The target was ribosomal-protein-alanine N-acetyltransferase from bacteria.

Target sequence: MVIRETERLVLRELAPGDAVELFRIYSDPEVMRFMGAGPVSVEQERAGIESHIQNSYARHGYGLWGVVERESGTLIGRCGLLSCELHARAETEISYLLDRPYWRQGYASEACRAIMSMAFDELRLPRLLAFVAPANVASRRVAERLGCRQIGEAQYKQFGVVELFEGLRVEG

Starting nanobody, numbered sequentially along its chain: QVQLQESGGGLVQPGGSLRLSCAASGTVLVYNAMGWYRQAPGKERELVASISGRGFTDYAESVEGRFTISRDNVKNTLYLQMNSLKPEDTAMYYCRDNTSDSWGQGTQVTVSS

Predicted structure:
């Protein structure tokens, strides 16, 4: 199901068949540099997508969506909203991950802006969080371009402290 | 139908260690926000530790530096390593999958001399 279309992207629900391409993308250590452990096989990724459809999309109306380049039809990554908890409060984080050839072309900002619009306008979420490793300059710039502001820090167990950003509806 | 099964609780002396496990079925933890909660008799359930879908962790102030939350994607299992246990840590410990809003039945931890 298509969630949003942008100038260059289609954001759609993941399907189990996306597991092969997503697993390939996750196999790039530069793509996963600032992420936790990924799936260990295509089969686990497929099962994870099936679980996500049933336990996130159906339950919350949000989740991680496939990022598809409109012109080529190529699945280039995933991006969306994940449930999380901070200081014993339910929160929603925004997250993106793109295949390396598509970096530094504004795709991350383009996708995340569309997701933020849906989160605030349709899902009526009060805010979004983003967790940015200090060395992840690209993600910090994306968060800043989206109008997010740093509101503190959070713990990343094995690598120390990460920057915590808050996204609010941008008034126009 | 998500099911979470905790194990690894028991009786331990102060200063000791325990490792709690939470085996999951009906969900695949690799993307999920998960947490450990505890409830002592007569008290409200409180967050002990959480881990986001991307692996960022948060801890209650009372356990920071002593407890470690982790996840094993191969076994589809959430862990809580508890070190330097104190009598105040005595409680029923619950695993929660925040993505599906599912809870386990709990495992008892008792710290006494």
């Amino acid at each position: 199901m298509v969630i949003r279309e942008t100038e260059r992207l289609v954001l759609r629900e993941l399907a189990p068949g996306d597991a092969v391409e997503l697993f390939r993308i996750y196999s790039d250590p530069e793509v996963m540099r600032f992420m936790g452990a990924g799936p260990v096989s295509v089969e686990q990724e497929r099962a994870g997508i099936e679980s996500h459809i049933q336990n996130s999309y159906a339950r919350h109306g949000y989740g991680l969506w496939g990022v598809v380049e409109r012109e080529s039809g190529t699945l280039i990554g995933r991006c969306g909203l994940l449930s999380c908890e901070l200081h014993a409060r339910a929160e929603t984080e925004i997250s993106y991950l793109l295949d390396r050839p598509y970096w530094r072309q504004g795709y991350a900002s383009e996708a995340c802006r569309a997701i933020m619009s849906m989160a605030f306008d349709e899902l009526r979420l009060p805010r979004l969080l983003a967790f940015v490793a200090p060395a992840n300059v690209a993600s910090r710039r994306v968060a800043e371009r989206l109008g997010c502001r740093q509101i503190g820090e959070a713990q990343y167990k094995q690598f120390g402290v990460v920057e915590l950003f808050e996204g609010l509806r941008v008034e126009g | 139908q998500v099911q979470l099964q905790e194990s690894g609780g028991g009786l331990v002396q102060p200063g000791g260690s325990l490792r709690l496990s939470c085996a999951a079925s009906g969900t695949v933890l690799v993307y999920n926000a998960m947490g450990w909660y505890r409830q002592a008799p007569g008290k409200e359930r409180e967050l002990v530790a959480s881990i986001s879908g991307r692996g960022f962790t948060d801890y209650a102030e009372s356990v920071e530096g002593r407890f470690t939350i982790s996840r094993d994607n191969v076994k589809n299992t959430l862990y809580l390593q508890m070190n330097s246990l104190k009598p105040e840590d005595t409680a029923m410990y619950y695993c929660r999958d925040n993505t599906s809003d599912s809870w386990g039945q709990g495992t008892q931890v008792t710290v006494s001399s």

Every structure and outcome here reflects a computational prediction, not a laboratory measurement.

The first round tested G55D in the binder's CDR2, and predicted affinity improved over the starting design. The glycine had only grazed target Y156. The aspartate rested against target G36 and hydrogen-bonded to the backbone of A37, while binder R54 lost contact with target G36 and S95. Adding a side chain that could accept a backbone hydrogen bond plausibly outweighed those losses. This design became the running best.

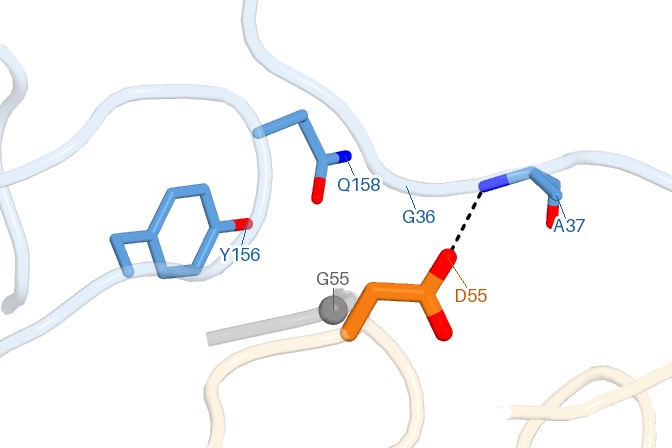
G55D is shown near target G36, A37 and Y156, with the old residue gray, the new side chain orange and the target's residues blue. These views use one predicted model apiece and draw its polar contacts as dashes; the text goes by what most predictions agree on, which may be fewer bonds.

The N98I variant, altered in CDR3, was predicted to bind more strongly than the running best. Asparagine had scarcely reached target H60 and E85, whereas isoleucine lay against E85, and binder R96 gained a salt bridge to that same glutamate. Glutamate offers both a nonpolar stem and a charged tip, and the binder now seemed to use both. The swap was kept.

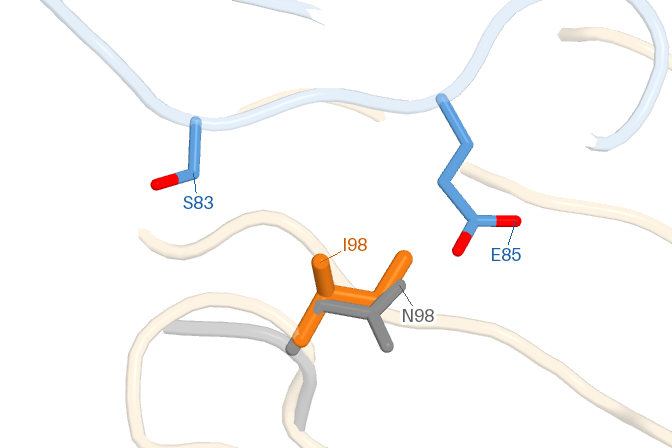
N98I is shown with target S83 and E85.

Y31R in CDR1, paired with S100Q in CDR3, appeared detrimental to predicted binding. The tyrosine had hydrogen-bonded to target Y26 and E45 and nestled against both, as well as L64. Arginine formed a salt bridge with E45 and touched H52, but gave up Y26 and L64. The glutamine added a hydrogen bond to target N55, while binder V28 lost its hold on target S51. New polar bonds may have been poor payment for an aromatic ring, though either swap could have been responsible. Neither was kept.

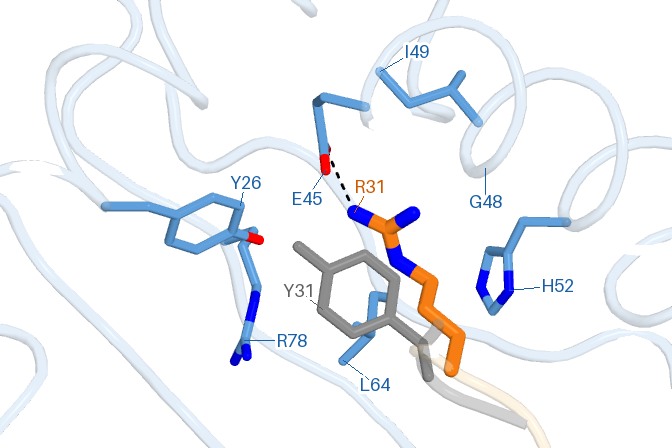
Y31R is shown among target Y26, E45, H52 and L64.

Introduced together into CDR3, T99D and S100G left the computed affinity about the same. Threonine had bonded to target H60 through its backbone; aspartate hydrogen-bonded to target H60 and S83, with a backbone bond to R59. Glycine largely surrendered the serine's contacts with target N55 and R59. Gains and losses may have cancelled, and the running best stood.

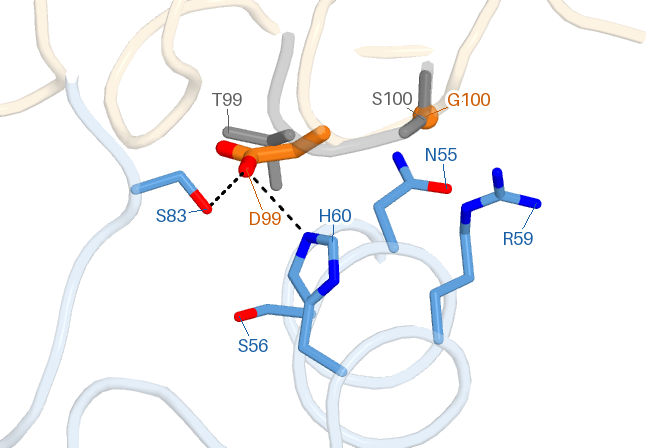
T99D and S100G are shown with target N55, R59, H60 and S83.

When binding was assessed for D58N in CDR2 with I98S in CDR3, the variant was predicted to bind less strongly than the running best. The aspartate had leaned on target L86 and hydrogen-bonded to the backbone of H87, but asparagine only brushed them. Serine kept the isoleucine's contact with target E85 and added a hydrogen bond. A carboxylate accepts backbone hydrogen bonds well, so its removal was a plausible cause, although the swaps were not separated. Both were dropped.

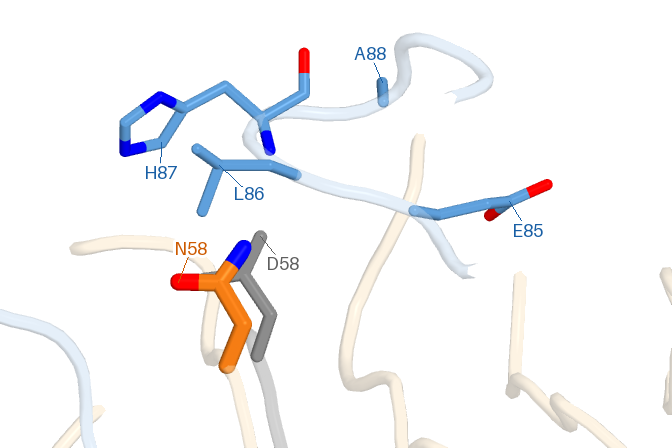
D58N is shown beside target L86, H87 and A88.

Introducing T57I into CDR2 brought no real shift in predicted binding. Threonine had made only glancing contact with target Q155 and K157. Isoleucine lay along K157 and formed a backbone-to-backbone hydrogen bond with Q155, while binder Y31 stopped packing against target Y26. The closer local fit gave no net benefit, and the swap was set aside.

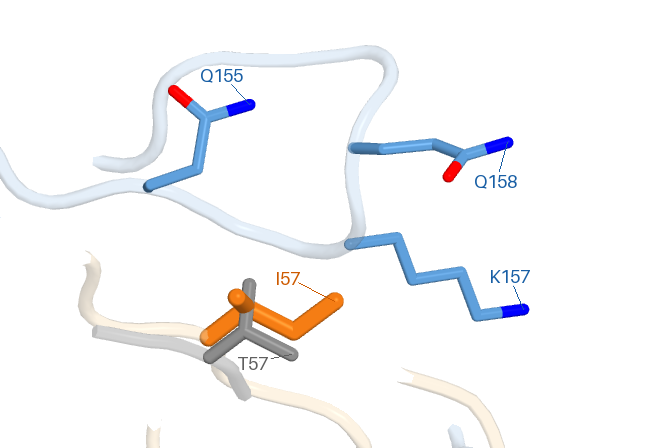
T57I is shown with target Q155, K157 and Q158.

The next round combined Y31F in CDR1 with D101E in CDR3, and predicted affinity rose above the running best. Phenylalanine lacked the tyrosine's hydrogen bonds and left target E45 and L64, settling against Y26 and P39. The longer glutamate preserved the aspartate's salt bridge with target R59 and also lay against R59 and H60. The hydroxyl at binder position 31 thus seemed dispensable, but neither swap could be credited alone. Both were carried forward.

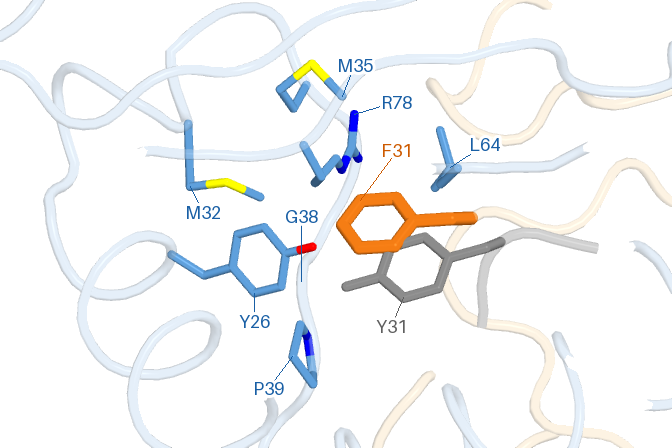
Y31F is shown near target Y26, P39 and L64.

The variant carrying N32D in CDR1 and G53A in CDR2 was a stronger predicted binder than the running best. Neither original residue had held a steady contact, and the new ones only skimmed the target, D32 at N55 and A53 at L82. Nearby, binder T27 gained a hydrogen bond to target N55, and binder F31 moved from target Y26 toward E45 and G48. The benefit may therefore have come indirectly, through loop positioning. Both swaps stayed.

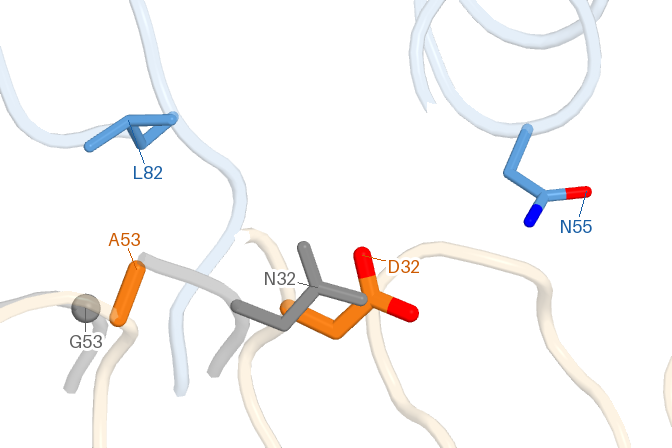
N32D and G53A are shown with target N55 and L82.

S52Y with D58F, both in CDR2, appeared severely detrimental to predicted binding. Where serine had hardly met target C84 and E93, tyrosine pressed against C84 and F131 and hydrogen-bonded to the backbone of E85. Phenylalanine touched target A154 but abandoned the aspartate's contacts with L86 and H87, including the backbone bond. That lost anchor, crowding by the rings, or both could have explained the decline. The pair was discarded.

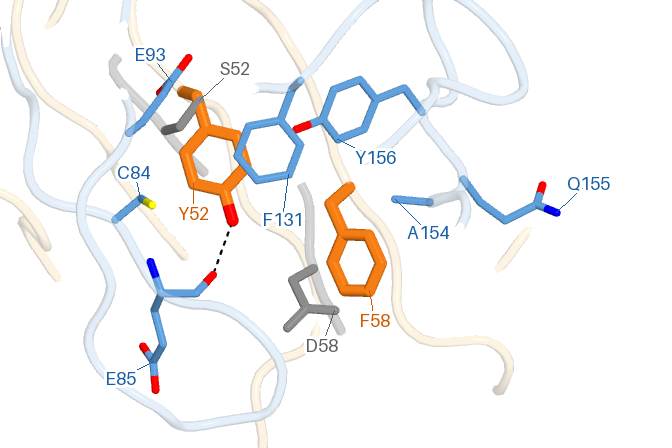
D58F and S52Y are shown with target C84, E85, F131 and A154.

Introduced alone into CDR3, S100N gave a computed affinity that was badly compromised. Like serine, asparagine rested on target N55 and made a backbone hydrogen bond to R59, while binder T27 merely exchanged target N55 for S51 as its bonding partner. These contacts did not explain so large a drop. Serine was retained.

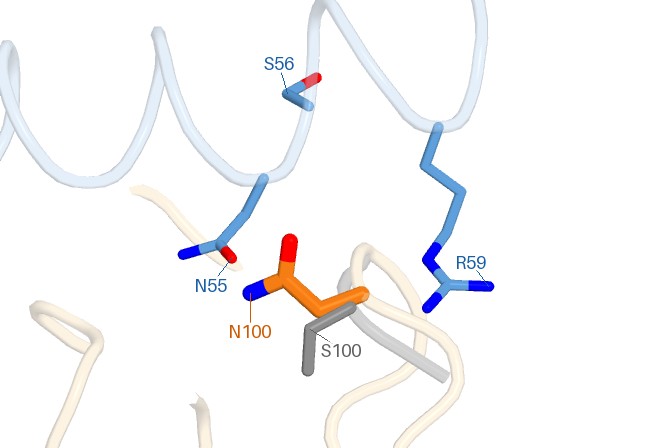
S100N is shown beside target N55, S56 and R59.

Assessed next was V30I in CDR1 together with T57I in CDR2, and this variant was expected to bind more strongly than the running best. Valine had touched target G38, whereas the longer isoleucine reached Q44 and G48 on a target helix. Binder I57 kept the threonine's backbone bond with target Q155 and added packing against Q155 and K157. Binder D32 and framework I69 also gained hydrogen bonds, to target N55 and Q158 respectively. The earlier neutral result for T57I hinted that V30I mattered, but the background had since changed. Both were adopted.

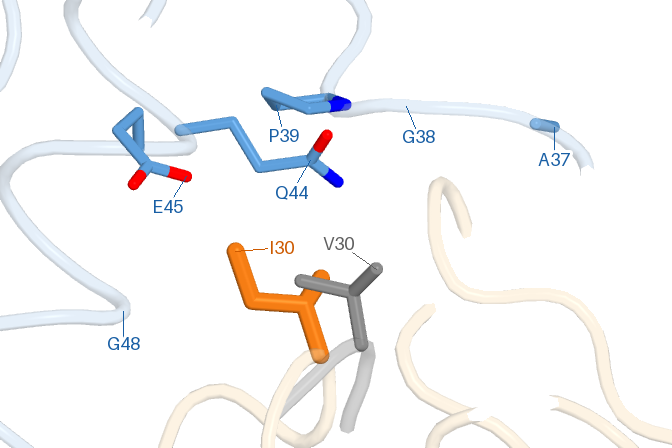
V30I is shown near target G38, Q44 and G48.

Putting T99P into CDR3 brought a decline in predicted binding. Proline preserved the backbone bond to target H60 but lost the threonine's packing against N55 and S56, and the new hydrogen bonds from binder D32 and I69 disappeared. Its rigid ring may have kept the loop from settling against the target helix. The swap was not kept.

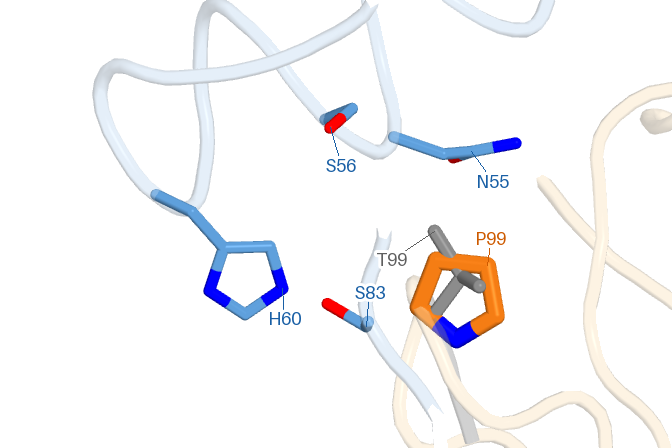
T99P is shown with target N55, S56 and H60.

With S50Y at the edge of CDR2 and D97P in CDR3, predicted affinity fell far below the running best. Tyrosine retained the serine's hydrogen bond to the backbone of target E85 and added packing there. Proline lost the aspartate's faint contact with target N55. Meanwhile, binder V28, I30 and D32 lost contacts with target S51, G48 and N55, suggesting that the added bulk or the constrained backbone had displaced CDR1. Neither swap went forward.

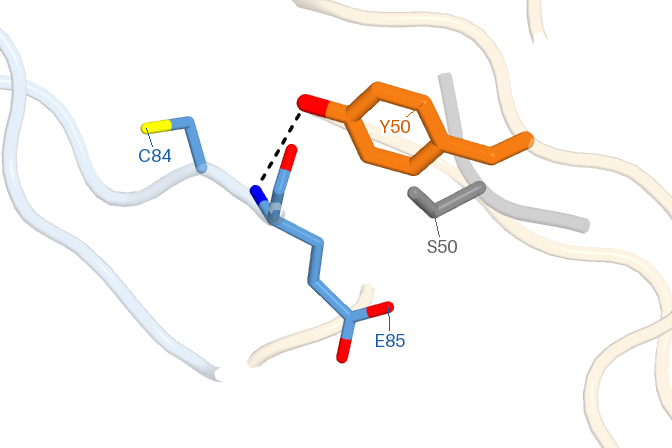
S50Y is shown beside target C84 and E85.

The F56W variant, altered in CDR2, was about equal to the running best in modelled binding. Phenylalanine had sat among target E93, F131, Y156 and V162. Tryptophan kept E93 and F131, hydrogen-bonded to E93, and traded Y156 and V162 for C84 and L86. This partly hydrophobic site seemed to accept either ring, and phenylalanine remained.

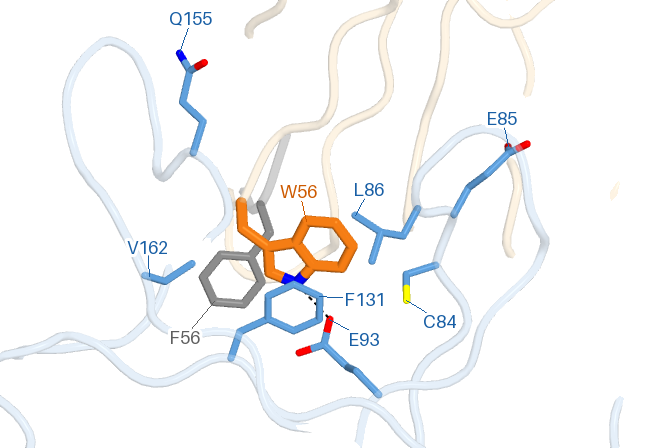
F56W is shown among target C84, L86, E93, F131 and V162.

I57N with D58S, both in CDR2, appeared highly detrimental to predicted binding. Asparagine held the backbone bond to target Q155 but lost the isoleucine's packing against Q155 and K157. The shorter serine lost the aspartate's bond to target H87 and only brushed that area. Loosening these neighbouring grips together probably caused the fall, and both swaps were dropped.

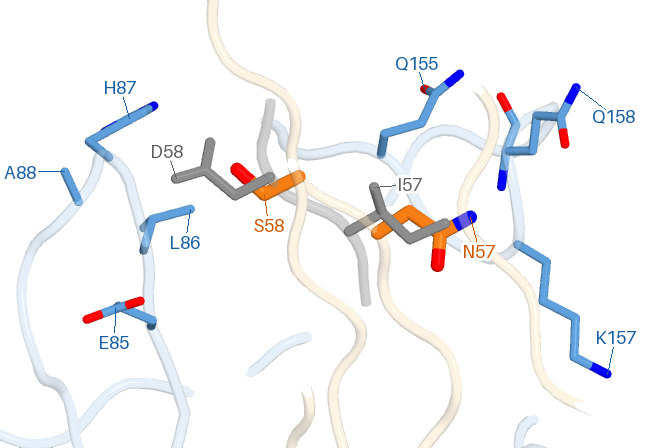
I57N and D58S are shown with target L86, H87, Q155 and K157.

The best design overall came from round eleven. It carried V30I, Y31F, N32D, G53A, G55D, T57I, N98I and D101E, and was predicted to bind far better than the start, with a confidently modelled interface.

Final sequence: QVQLQESGGGLVQPGGSLRLSCAASGTVLIFDAMGWYRQAPGKERELVASISARDFIDYAESVEGRFTISRDNVKNTLYLQMNSLKPEDTAMYYCRDITSESWGQGTQVTVSS

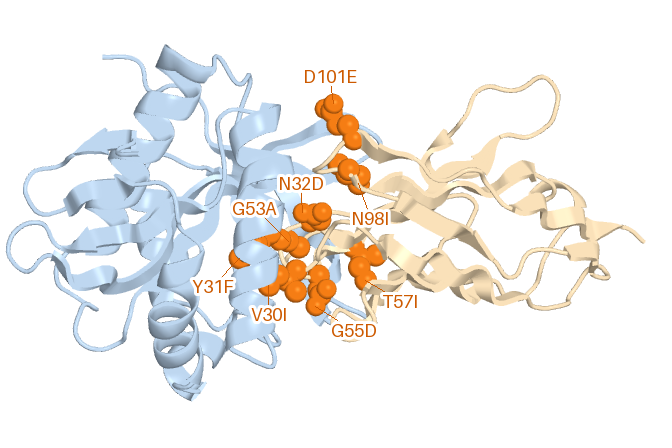
The final complex is shown with the target pale blue, the binder pale orange and the side chains that differ from the start as orange spheres.

For this target, the predictions favored nonpolar CDR1 side chains, V28, I30 and F31, against the target helix from Q44 to H52, with binder T27 and D32 hydrogen-bonding to target N55. In CDR2, the favored design used R54 to pair with target E93, an aspartate at 55 near target Y156 and K157, and an aromatic ring at 56 against target F131. Binder I57 lay along target Q155 and K157, while D58 bonded to the backbone of target H87. In CDR3, binder R96 and I98 supplied charge and packing around target E85, T99 and S100 followed the target from N55 to H60, and E101 paired with target R59.

The predictions most directly supported G55D and N98I, and argued against T99P and especially S100N, all tested singly. Every variant replacing binder D58 also fared worse, though each carried a second swap. With the same caveat, the predictions discouraged arginine at binder position 31, tyrosine at 50 or 52, asparagine at 57 and proline at 97.